# A helical minibinder against the McjB C-terminal domain-containing protein

We start with a binder of 64 residues whose two helices lie against our target, the microcin J25-processing protein McjB C-terminal domain-containing protein. Every structure and outcome here is computed, and none has been checked by experiment.

The target: MSAQVTLDERALLPWWRRAVALCAVFAARLLVRLPPGRLRRVLTRVCRGARPAGAESAARAREAVVAVSLRCAGPYCLQRSVATALLCRLSGQWPDWCTGVRTEPFRAHAWVEAEGVPVGEDAAGLRGFRVLLRVSASGRRAG

The starting binder: SSELIELYRDIFLFIINMLEKLEALKKKKGGSEEIDKIIEKLKERGKKLYEKYEEVKEEEEEEE

Here is the predicted structure of the unmutated complex.
């Protein structure tokens, strides 16, 4: 099982889950081309009415996104995080969509959190980050 | 003041987008000193902008 995870995992996804994930990836590609203020406002509206995502649901959504998109598996954290949130939204859920920075050394990143924990991120890799923007189903924002 | 804070957050979204595009271009080219210099300059500007953002945030919190 574990020795066969990489390519076989992609082949094992049902076609409908791959199709839905691709729709979320495509929508995220369009949304990240918007001016930043408009992107933020769109996500704030899309999350209304959703329930907070569970950690496992958010992790599965992120895994599906990276399985169907080489861009989202690579350096494109903004598209990956938006696609993950949109995929959760299709199931009536929303993870916290987060952006943040670290100053030593400077890094800027976008990710999702569920149950207070970053999803699919190396914990050491997010050490020292300060969240700048948090789009939650409750409408709260990080200051 | 909250408008200014939102502007800073929007600028950081722009910076995230630019840095990820630059990293992708660097990977496509198998490394590049010129792209590395651009990335480091953007990071330097991002760090200074964050310091100003922190000052504005602290001033706004003190007034409230």
């Amino acid at each position: 099982m574990s020795a066969q995870v990489t390519l076989d995992e992609r082949a094992l996804l049902p076609w409908w889950r791959r199709a839905v994930a691709l729709c979320a990836v495509f929508a995220a590609r369009l949304l990240v081309r918007l001016p930043p203020g408009r992107l933020r406002r769109v996500l704030t509206r899309v999350c209304r009415g959703a329930r907070p995502a569970g950690a496992e649901s958010a992790a599965r959504a992120r895994e599906a996104v990276v399985a169907v998109s080489l861009r989202c598996a690579g350096p494109y954290c903004l598209q990956r995080s938006v696609a993950t949130a949109l995929l959760c939204r299709l199931s009536g859920q929303w993870p916290d969509w987060c952006t943040g920075v670290r100053t030593e050394p400077f890094r800027a990143h976008a990710w999702v959190e569920a149950e207070g924990v970053p999803v699919g991120e190396d914990a050491a890799g997010l050490r020292g980050f300060r969240v700048l923007l948090r789009v939650s189903a409750s409408g709260r924002r990080a200051g | 003041s909250s408008e200014l804070i939102e502007l800073y957050r929007d600028i950081f979204l722009f910076i995230i987008n630019m840095l990820e595009k630059l990293e992708a271009l660097k990977k496509k080219k198998g490394g590049s000193e010129e792209i590395d210099k651009i990335i480091e300059k953007l990071k330097e500007r991002g760090k200074k902008l964050y310091e100003k953002y922190e000052e504005v945030k602290e001033e706004e919190e003190e007034e409230e």

In the middle of the binder's first helix, Phe12, Leu13 and Ile16 cover a largely nonpolar target surface that includes Pro36, Trp97, Val101, Ala108 and Leu132. To one side, the binder's Glu6 and Asp10 form salt bridges with target Arg40. To the other, its Glu20 hydrogen-bonds to the target backbone at Cys77 and Leu78. From the second helix, Lys43 and Lys47 rest against target Phe106, and Tyr50 and Tyr53 against target Leu132.

Each mutant is made from, and compared with, the best design so far, which we call the template.

## Glu23Gln

Glu23Gln scores level with the template. Glutamate and glutamine both just graze target Pro75, so the charge at this edge seems to matter little. We keep the starting design.

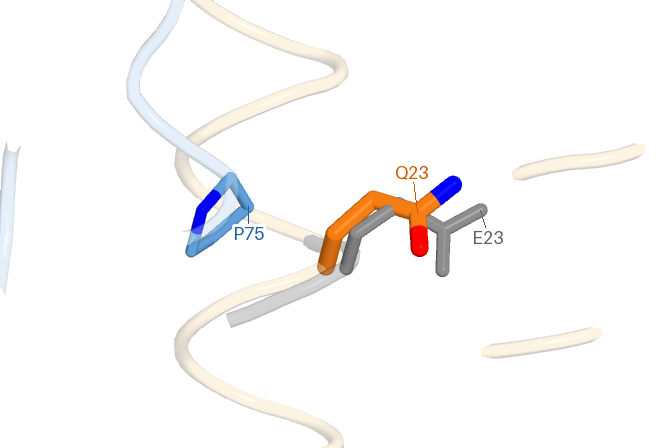
Glu23Gln beside target Pro75, with the old side chain in gray, the new one in orange and the target in blue. Throughout, dashed lines are the polar contacts of just the one model drawn; the discussion ignores those that don't recur across predictions.

## Lys57Tyr

With Lys57Tyr, predicted binding is essentially unchanged. Neither side chain makes lasting contact with the target from this spot on the second helix, and the mutation is not kept.

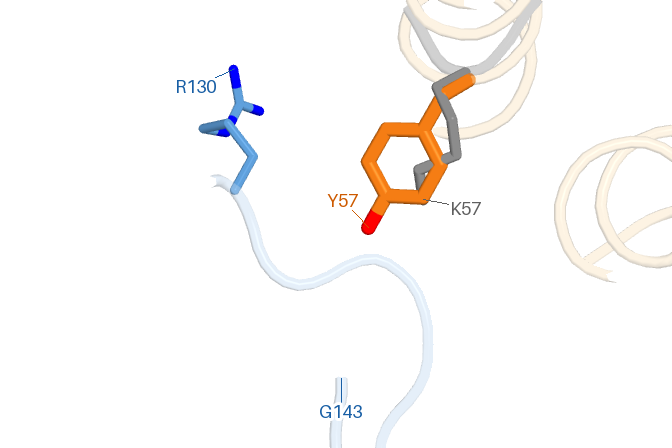
Lys57Tyr with target Arg130 and Gly143.

## Leu13His/Leu19Ile/Glu20Asp/Glu54Gln

This combination scores far below the template. The binder can no longer be placed reliably, so we have only the old contacts to go on. Its Leu19 and Glu54 were peripheral, Glu20 held the target backbone, and Leu13 sat against target Pro36, Trp97 and Thr99. A polar histidine may suit that patch poorly, but we cannot separate four simultaneous mutations.

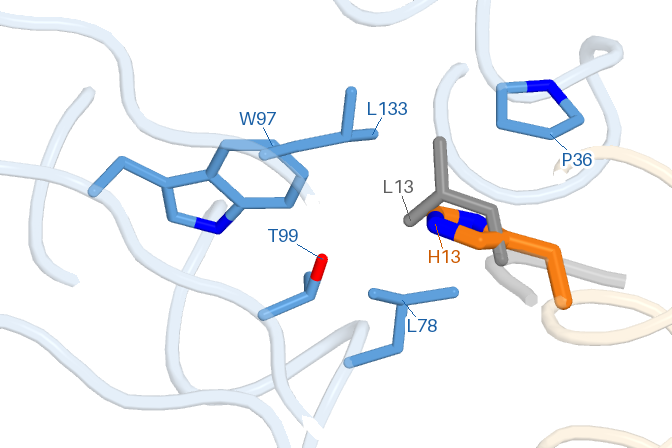
Leu13His among target Pro36, Leu78, Trp97, Thr99 and Leu133.

## Glu20Asp

On its own, Glu20Asp is predicted to boost binding. Aspartate, shorter by one methylene, keeps the contact with target Tyr76 and the hydrogen bonds to the backbone of Cys77 and Leu78, and it now nestles against Cys77 too. These residues begin a target helix, where exposed backbone NH groups typically welcome an acceptor.

Elsewhere, binder Asn17 gains a hydrogen bond to the backbone of target Val32, and binder Arg9 reaches target Leu133, although binder Lys57 comes near the like-charged target Arg130. The shorter side chain may let the helix settle closer. This mutant becomes the template, and the previous loss now appears to involve the other mutations.

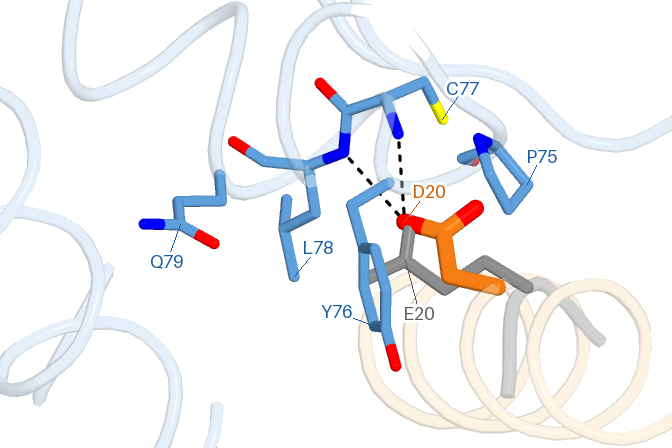
Glu20Asp with the target stretch from Pro75 to Gln79.

## Phe14Leu/Lys47Glu/Glu54Leu/Lys57Trp

Together, these mutations are expected to reduce affinity sharply. In the template, binder Lys47 pairs with target Glu104, and binder Glu54 with target Arg130. Both salt bridges vanish and the binder repositions: Glu47 finds target Arg141, Leu54 meets target Pro36, and Trp57 lands on target Cys77 and Ala108. The original charge pairs may help orient the second helix.

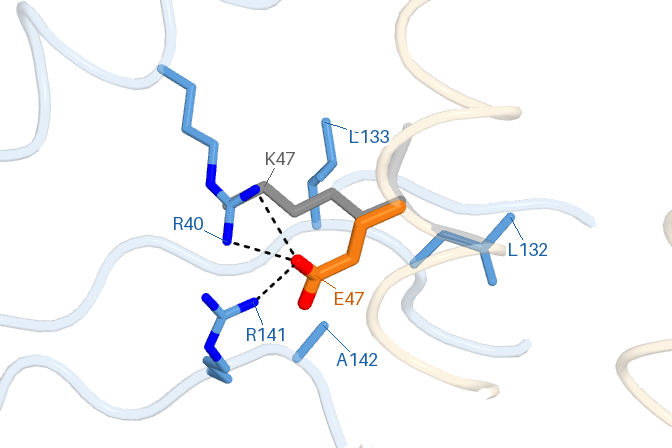
Lys47Glu, with the old binder overlaid on the new pose, near target Arg40, Leu133 and Arg141.

## Ala24Ile

Ala24Ile scores below the template. Alanine touches target Tyr76, while isoleucine also reaches Arg71 and Pro75. Binder Asn17 gains a hydrogen bond to that tyrosine, but Asp20 loses its packing against target Cys77, and Arg9 loses target Leu133. The added bulk plausibly undoes some of the close fit, so we keep alanine.

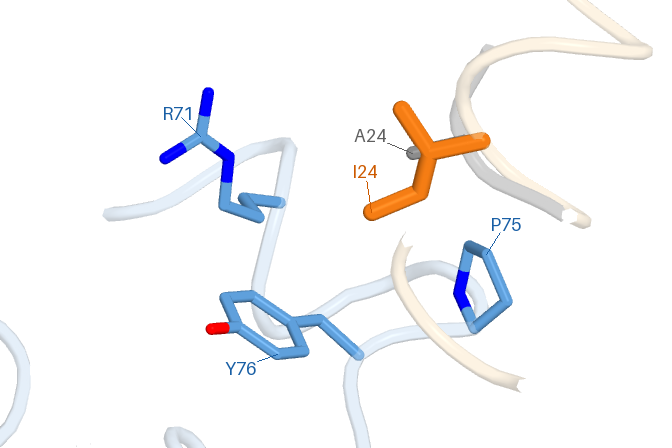
Ala24Ile with target Arg71, Pro75 and Tyr76.

## Phe12Met/Asp20Glu/Glu23Arg/Lys47Val

This set is predicted to diminish binding greatly. Binder Met12 lacks phenylalanine's contact with target Phe106, Val47 cannot form the salt bridge to target Glu104, and Arg23 brings a positive charge near target Arg107. Position 20 also returns to the less favored glutamate. Any of these could contribute, and none is carried forward.

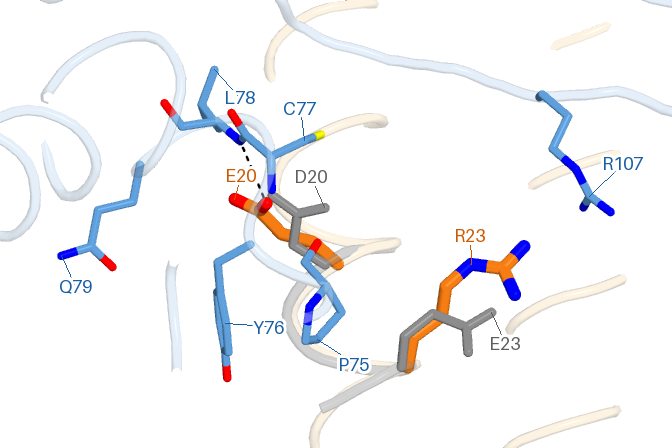
Asp20Glu and Glu23Arg with target Pro75 through Gln79 and Arg107.

## Phe14His/Asp20Met/Ala24Asp/Glu54Asp

Here the mutant scores far below the template. Binder Met20 lies against target Tyr76, Cys77 and Leu78 but makes none of aspartate's backbone hydrogen bonds. The other binder changes look milder: His14 stays marginal, Asp54 still pairs with target Arg130, and Asp24 adds a hydrogen bond to target Tyr76. The long, nonpolar methionine is a reasonable suspect, though it is not tested alone.

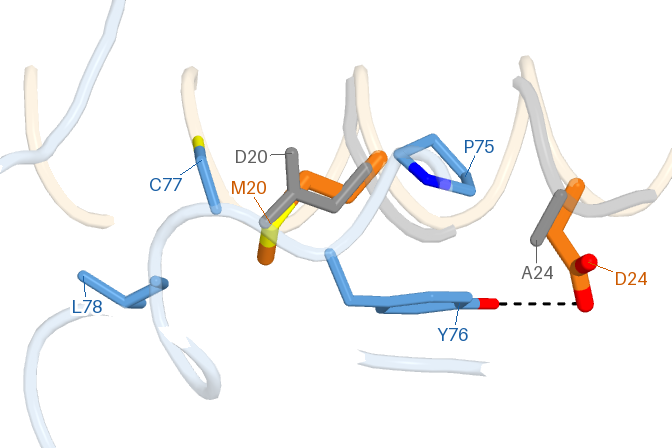
Asp20Met and Ala24Asp with target Pro75, Tyr76, Cys77 and Leu78.

## Lys57Asp

Lys57Asp leaves expected affinity about where it was. It replaces a like-charge encounter with target Arg130 by a salt bridge, so the contacts alone would suggest a gain. Perhaps water screens charges at this edge. The template stands.

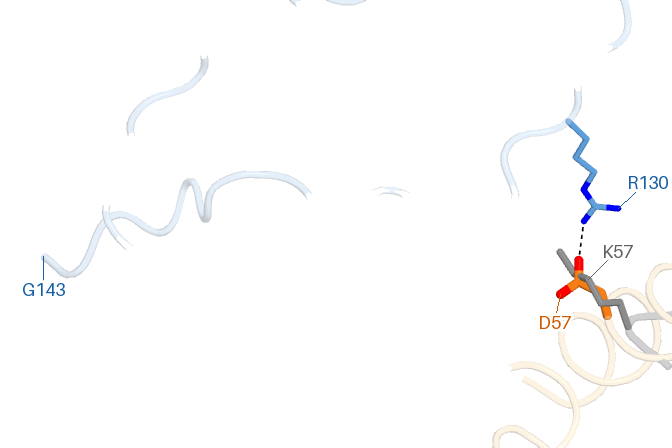
Lys57Asp with target Arg130 and Gly143.

## Arg9Lys/Asp10Ser/Leu19Val/Tyr53Val

These four mutations are expected to reduce affinity substantially. Binder Lys9 preserves arginine's contacts, but Ser10 gives up the salt bridge to target Arg40, Val53 no longer reaches target Leu132, and Val19 loses a faint touch on target Ala108. Trimming several side chains at once probably removes too much support around the core.

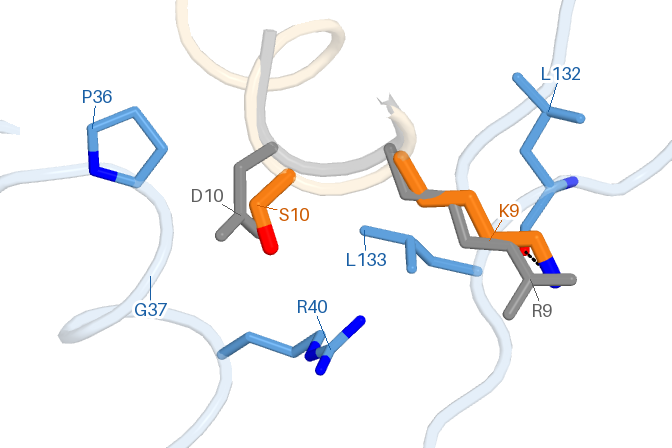
Arg9Lys and Asp10Ser with target Pro36, Arg40, Leu132 and Leu133.

## Arg9Leu/Ile16Leu/Lys21Tyr/Lys57Leu

This mutant scores below the template. Binder Leu9 stays against target Leu132 and Leu133 without arginine's backbone hydrogen bond, Leu16 adds target Ala110, and Tyr21 and Leu57 make little or no contact. Meanwhile, binder Phe12 loses target Val101 and Phe106, and Leu13 loses target Trp97. That loosening of the core may explain the result, whichever mutation causes it.

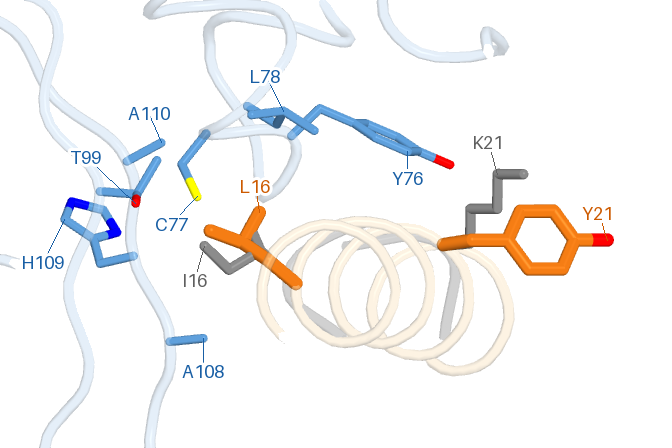
Ile16Leu and Lys21Tyr with target Tyr76, Leu78, Thr99 and Ala108 through Ala110.

## Asp20Asn

Asp20Asn scores on a par with the template. The neutral amide still touches target Tyr76 and hydrogen-bonds to the backbone of Cys77 and Leu78, adding that of Pro75. A negative charge therefore seems unnecessary here, though we keep aspartate.

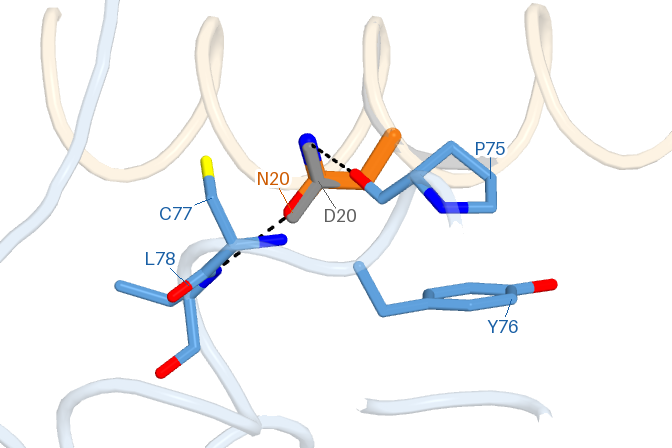
Asp20Asn with target Pro75 through Leu78.

## Asp20Ser

Asp20Ser makes no clear difference to predicted binding. Serine stays against target Tyr76 and hydrogen-bonds to the backbone of Pro75 in place of Cys77 and Leu78. Being short and polar may matter more than the exact backbone partner. The template is unchanged.

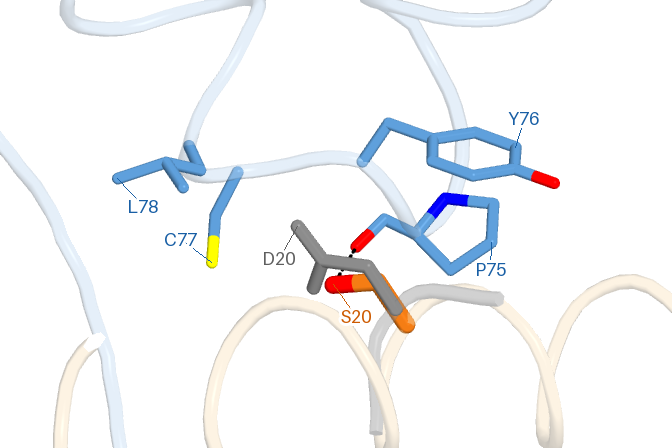
Asp20Ser with target Pro75 through Leu78.

## Arg9Tyr/Asp10Met/Leu13Tyr/Lys47Tyr

This combination is predicted to diminish binding severely. No dependable arrangement of the complex emerges, so new contacts cannot tell us why. The mutations remove charged partners of target Arg40 and Glu104, and they put a large ring where binder Leu13 fitted among target Pro36, Trp97 and Leu133. Lost pairing and crowding are both possible causes.

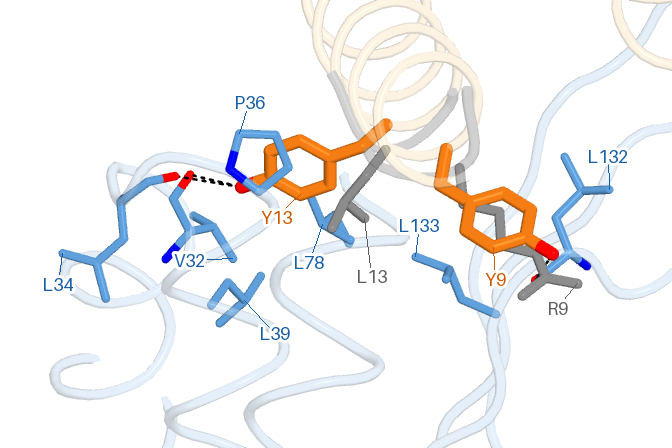
Leu13Tyr and Arg9Tyr with target Pro36, Leu39, Leu78, Leu132 and Leu133.

## Asp20Tyr

Asp20Tyr scores far below the template. The ring touches target Pro75 and Cys77, and tyrosine hydrogen-bonds to target His109, but the bonds to the Cys77 and Leu78 backbone are gone. Binder Arg9 also loses target Leu133. Since serine manages without those same bonds, size is the likelier problem, in keeping with aspartate's advantage over glutamate.

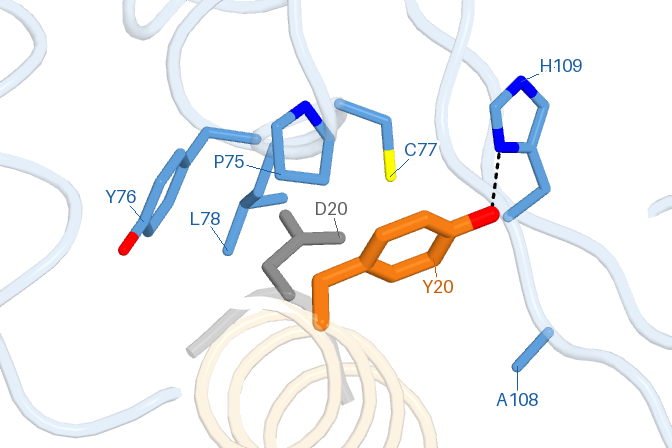
Asp20Tyr with target Pro75 through Leu78, Ala108 and His109.

## Asn17Ser/Asp20Gln/Gly46Glu/Tyr50His

A large reduction in affinity is expected from this set. The binder's placement becomes uncertain, leaving no new contacts to interpret. In the template, its Asn17 bonds to the backbone of target Val32, Gly46 skims target Phe106, and Tyr50 covers target Val101, Thr103 and Leu132. Altering all of these while lengthening residue 20 may unsettle both helices.

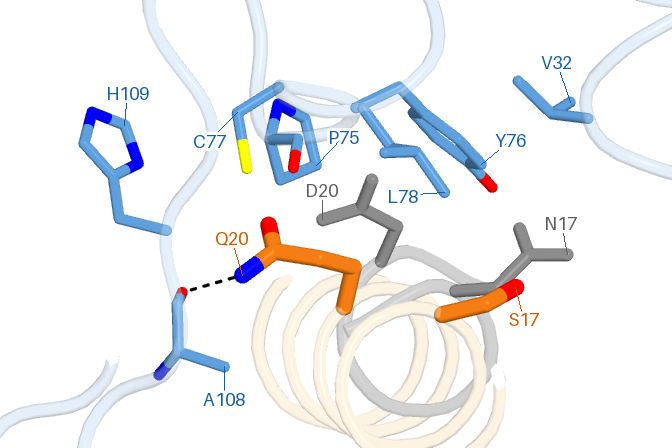
Asp20Gln and Asn17Ser with target Val32, Pro75 through Leu78 and His109.

## Arg9Leu/Leu13Ile/Val56Ala/Glu64Gln

This set is expected to enhance affinity. Binder Ile13 keeps target Pro36 and Trp97 and exchanges Leu133 for Leu78, while binder Ile16 gains target Ala110. Binder Lys57 also ceases to lie close to target Arg130. There are losses as well: Leu9 retains only the packing against target Leu132, and Phe12 leaves target Phe106.

Binder positions 56 and 64 stay clear of the interface, and Arg9Leu appeared earlier in a lower-scoring mutant. A better fit of the branched Ile13 is thus an appealing explanation, but no mutant isolates it. All four mutations enter the template.

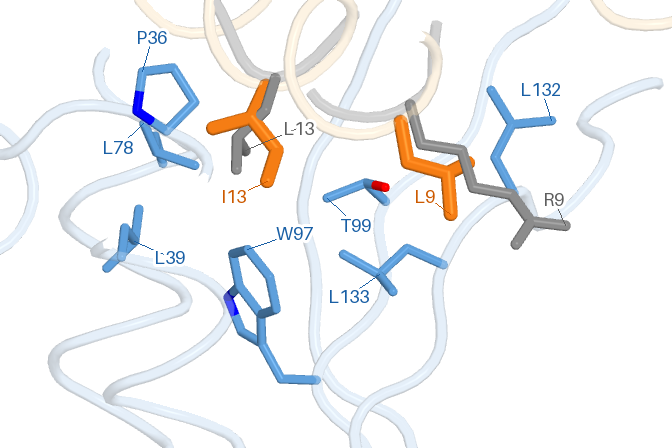
Leu13Ile and Arg9Leu with target Pro36, Leu78, Trp97, Leu132 and Leu133.

## Lys27Phe

Lys27Phe scores much like the new template. Lysine only brushes target Pro75, and phenylalanine finds no stable partner, so the added nonpolar surface apparently goes unused. Lysine stays.

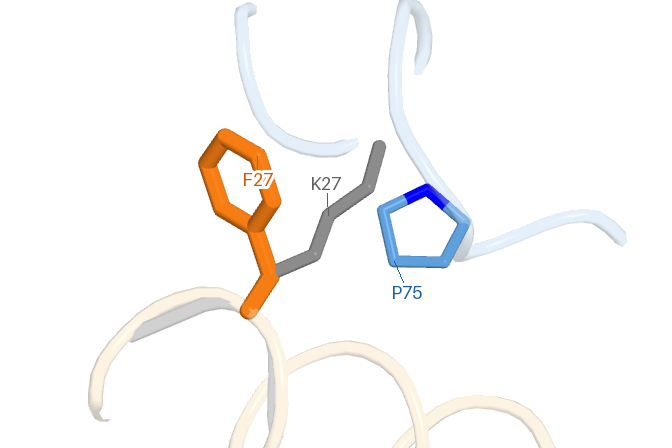
Lys27Phe with target Pro75.

## Phe12Tyr/Ile13Gln/Lys43Arg/Tyr50His

These mutations are predicted to diminish binding markedly. Binder Gln13 leaves target Pro36, Leu78 and Trp97 for Leu39, and His50 loses target Leu132. Binder Tyr12 gains target Phe106, but Arg43 presses against the like-charged target Arg107. The binder's Glu6, Ile16 and Asn17 also lose contacts. A polar residue in the nonpolar core may be part of the cause, and we keep the template.

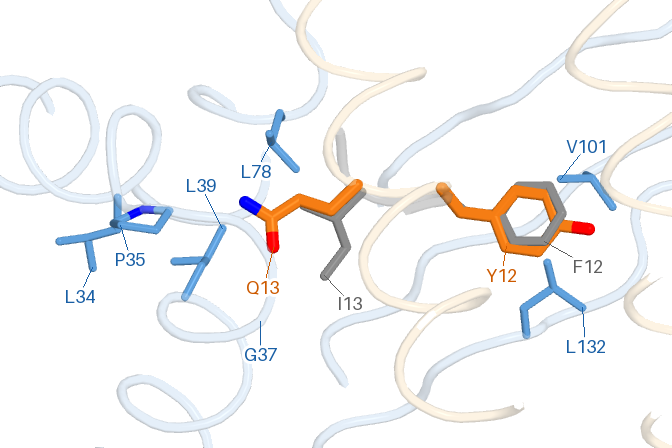
Ile13Gln and Phe12Tyr with target Leu39, Leu78, Val101 and Leu132.

## Arg9Leu/Leu13Ile/Glu20Asp/Val56Ala/Glu64Gln

The best design carries these five mutations. It scores far above the starting design, and its interface is predicted with confidence.

Its sequence: SSELIELYLDIFIFIINMLDKLEALKKKKGGSEEIDKIIEKLKERGKKLYEKYEEAKEEEEEEQ

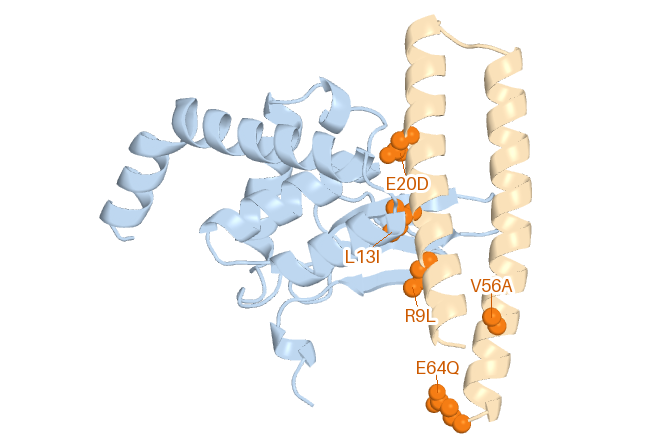
The whole complex, with the target in pale blue, the binder in pale orange and the side chains that differ from the start as orange spheres.

So what does this target want from a binder? The predictions favor a hydrophobic core of Phe12, Ile13 and Ile16 on the first helix, covering the target around Pro36, Leu78, Trp97 and Val101. Binder position 13 appears to prefer an aliphatic side chain: histidine, tyrosine and glutamine each occur in much poorer mutants, though always alongside other mutations.

The clearest evidence concerns binder position 20, where the predictions favor a short polar residue that can hydrogen-bond to the target backbone between Pro75 and Leu78. Aspartate, asparagine and serine serve about equally. One turn away, at position 24, alanine is preferred to isoleucine.

Around that center, the favored design keeps Glu6 and Asp10 facing target Arg40, Asn17 bonded to the backbone of target Val32, and Lys47 paired with target Glu104. Its Lys43 and Lys47 lie on target Phe106, and its Leu9, Tyr50 and Tyr53 gather around target Leu132. These roles rest on modelled contacts and, for most, combined mutations, so they are less certain.

Single changes at binder positions 23, 27 and 57 make little predicted difference. What the predictions advise against is bulk at 20 or 24 and, more tentatively, polarity at 13, added positive charge near target Arg107, and loss of the salt bridges to target Arg40 and Glu104.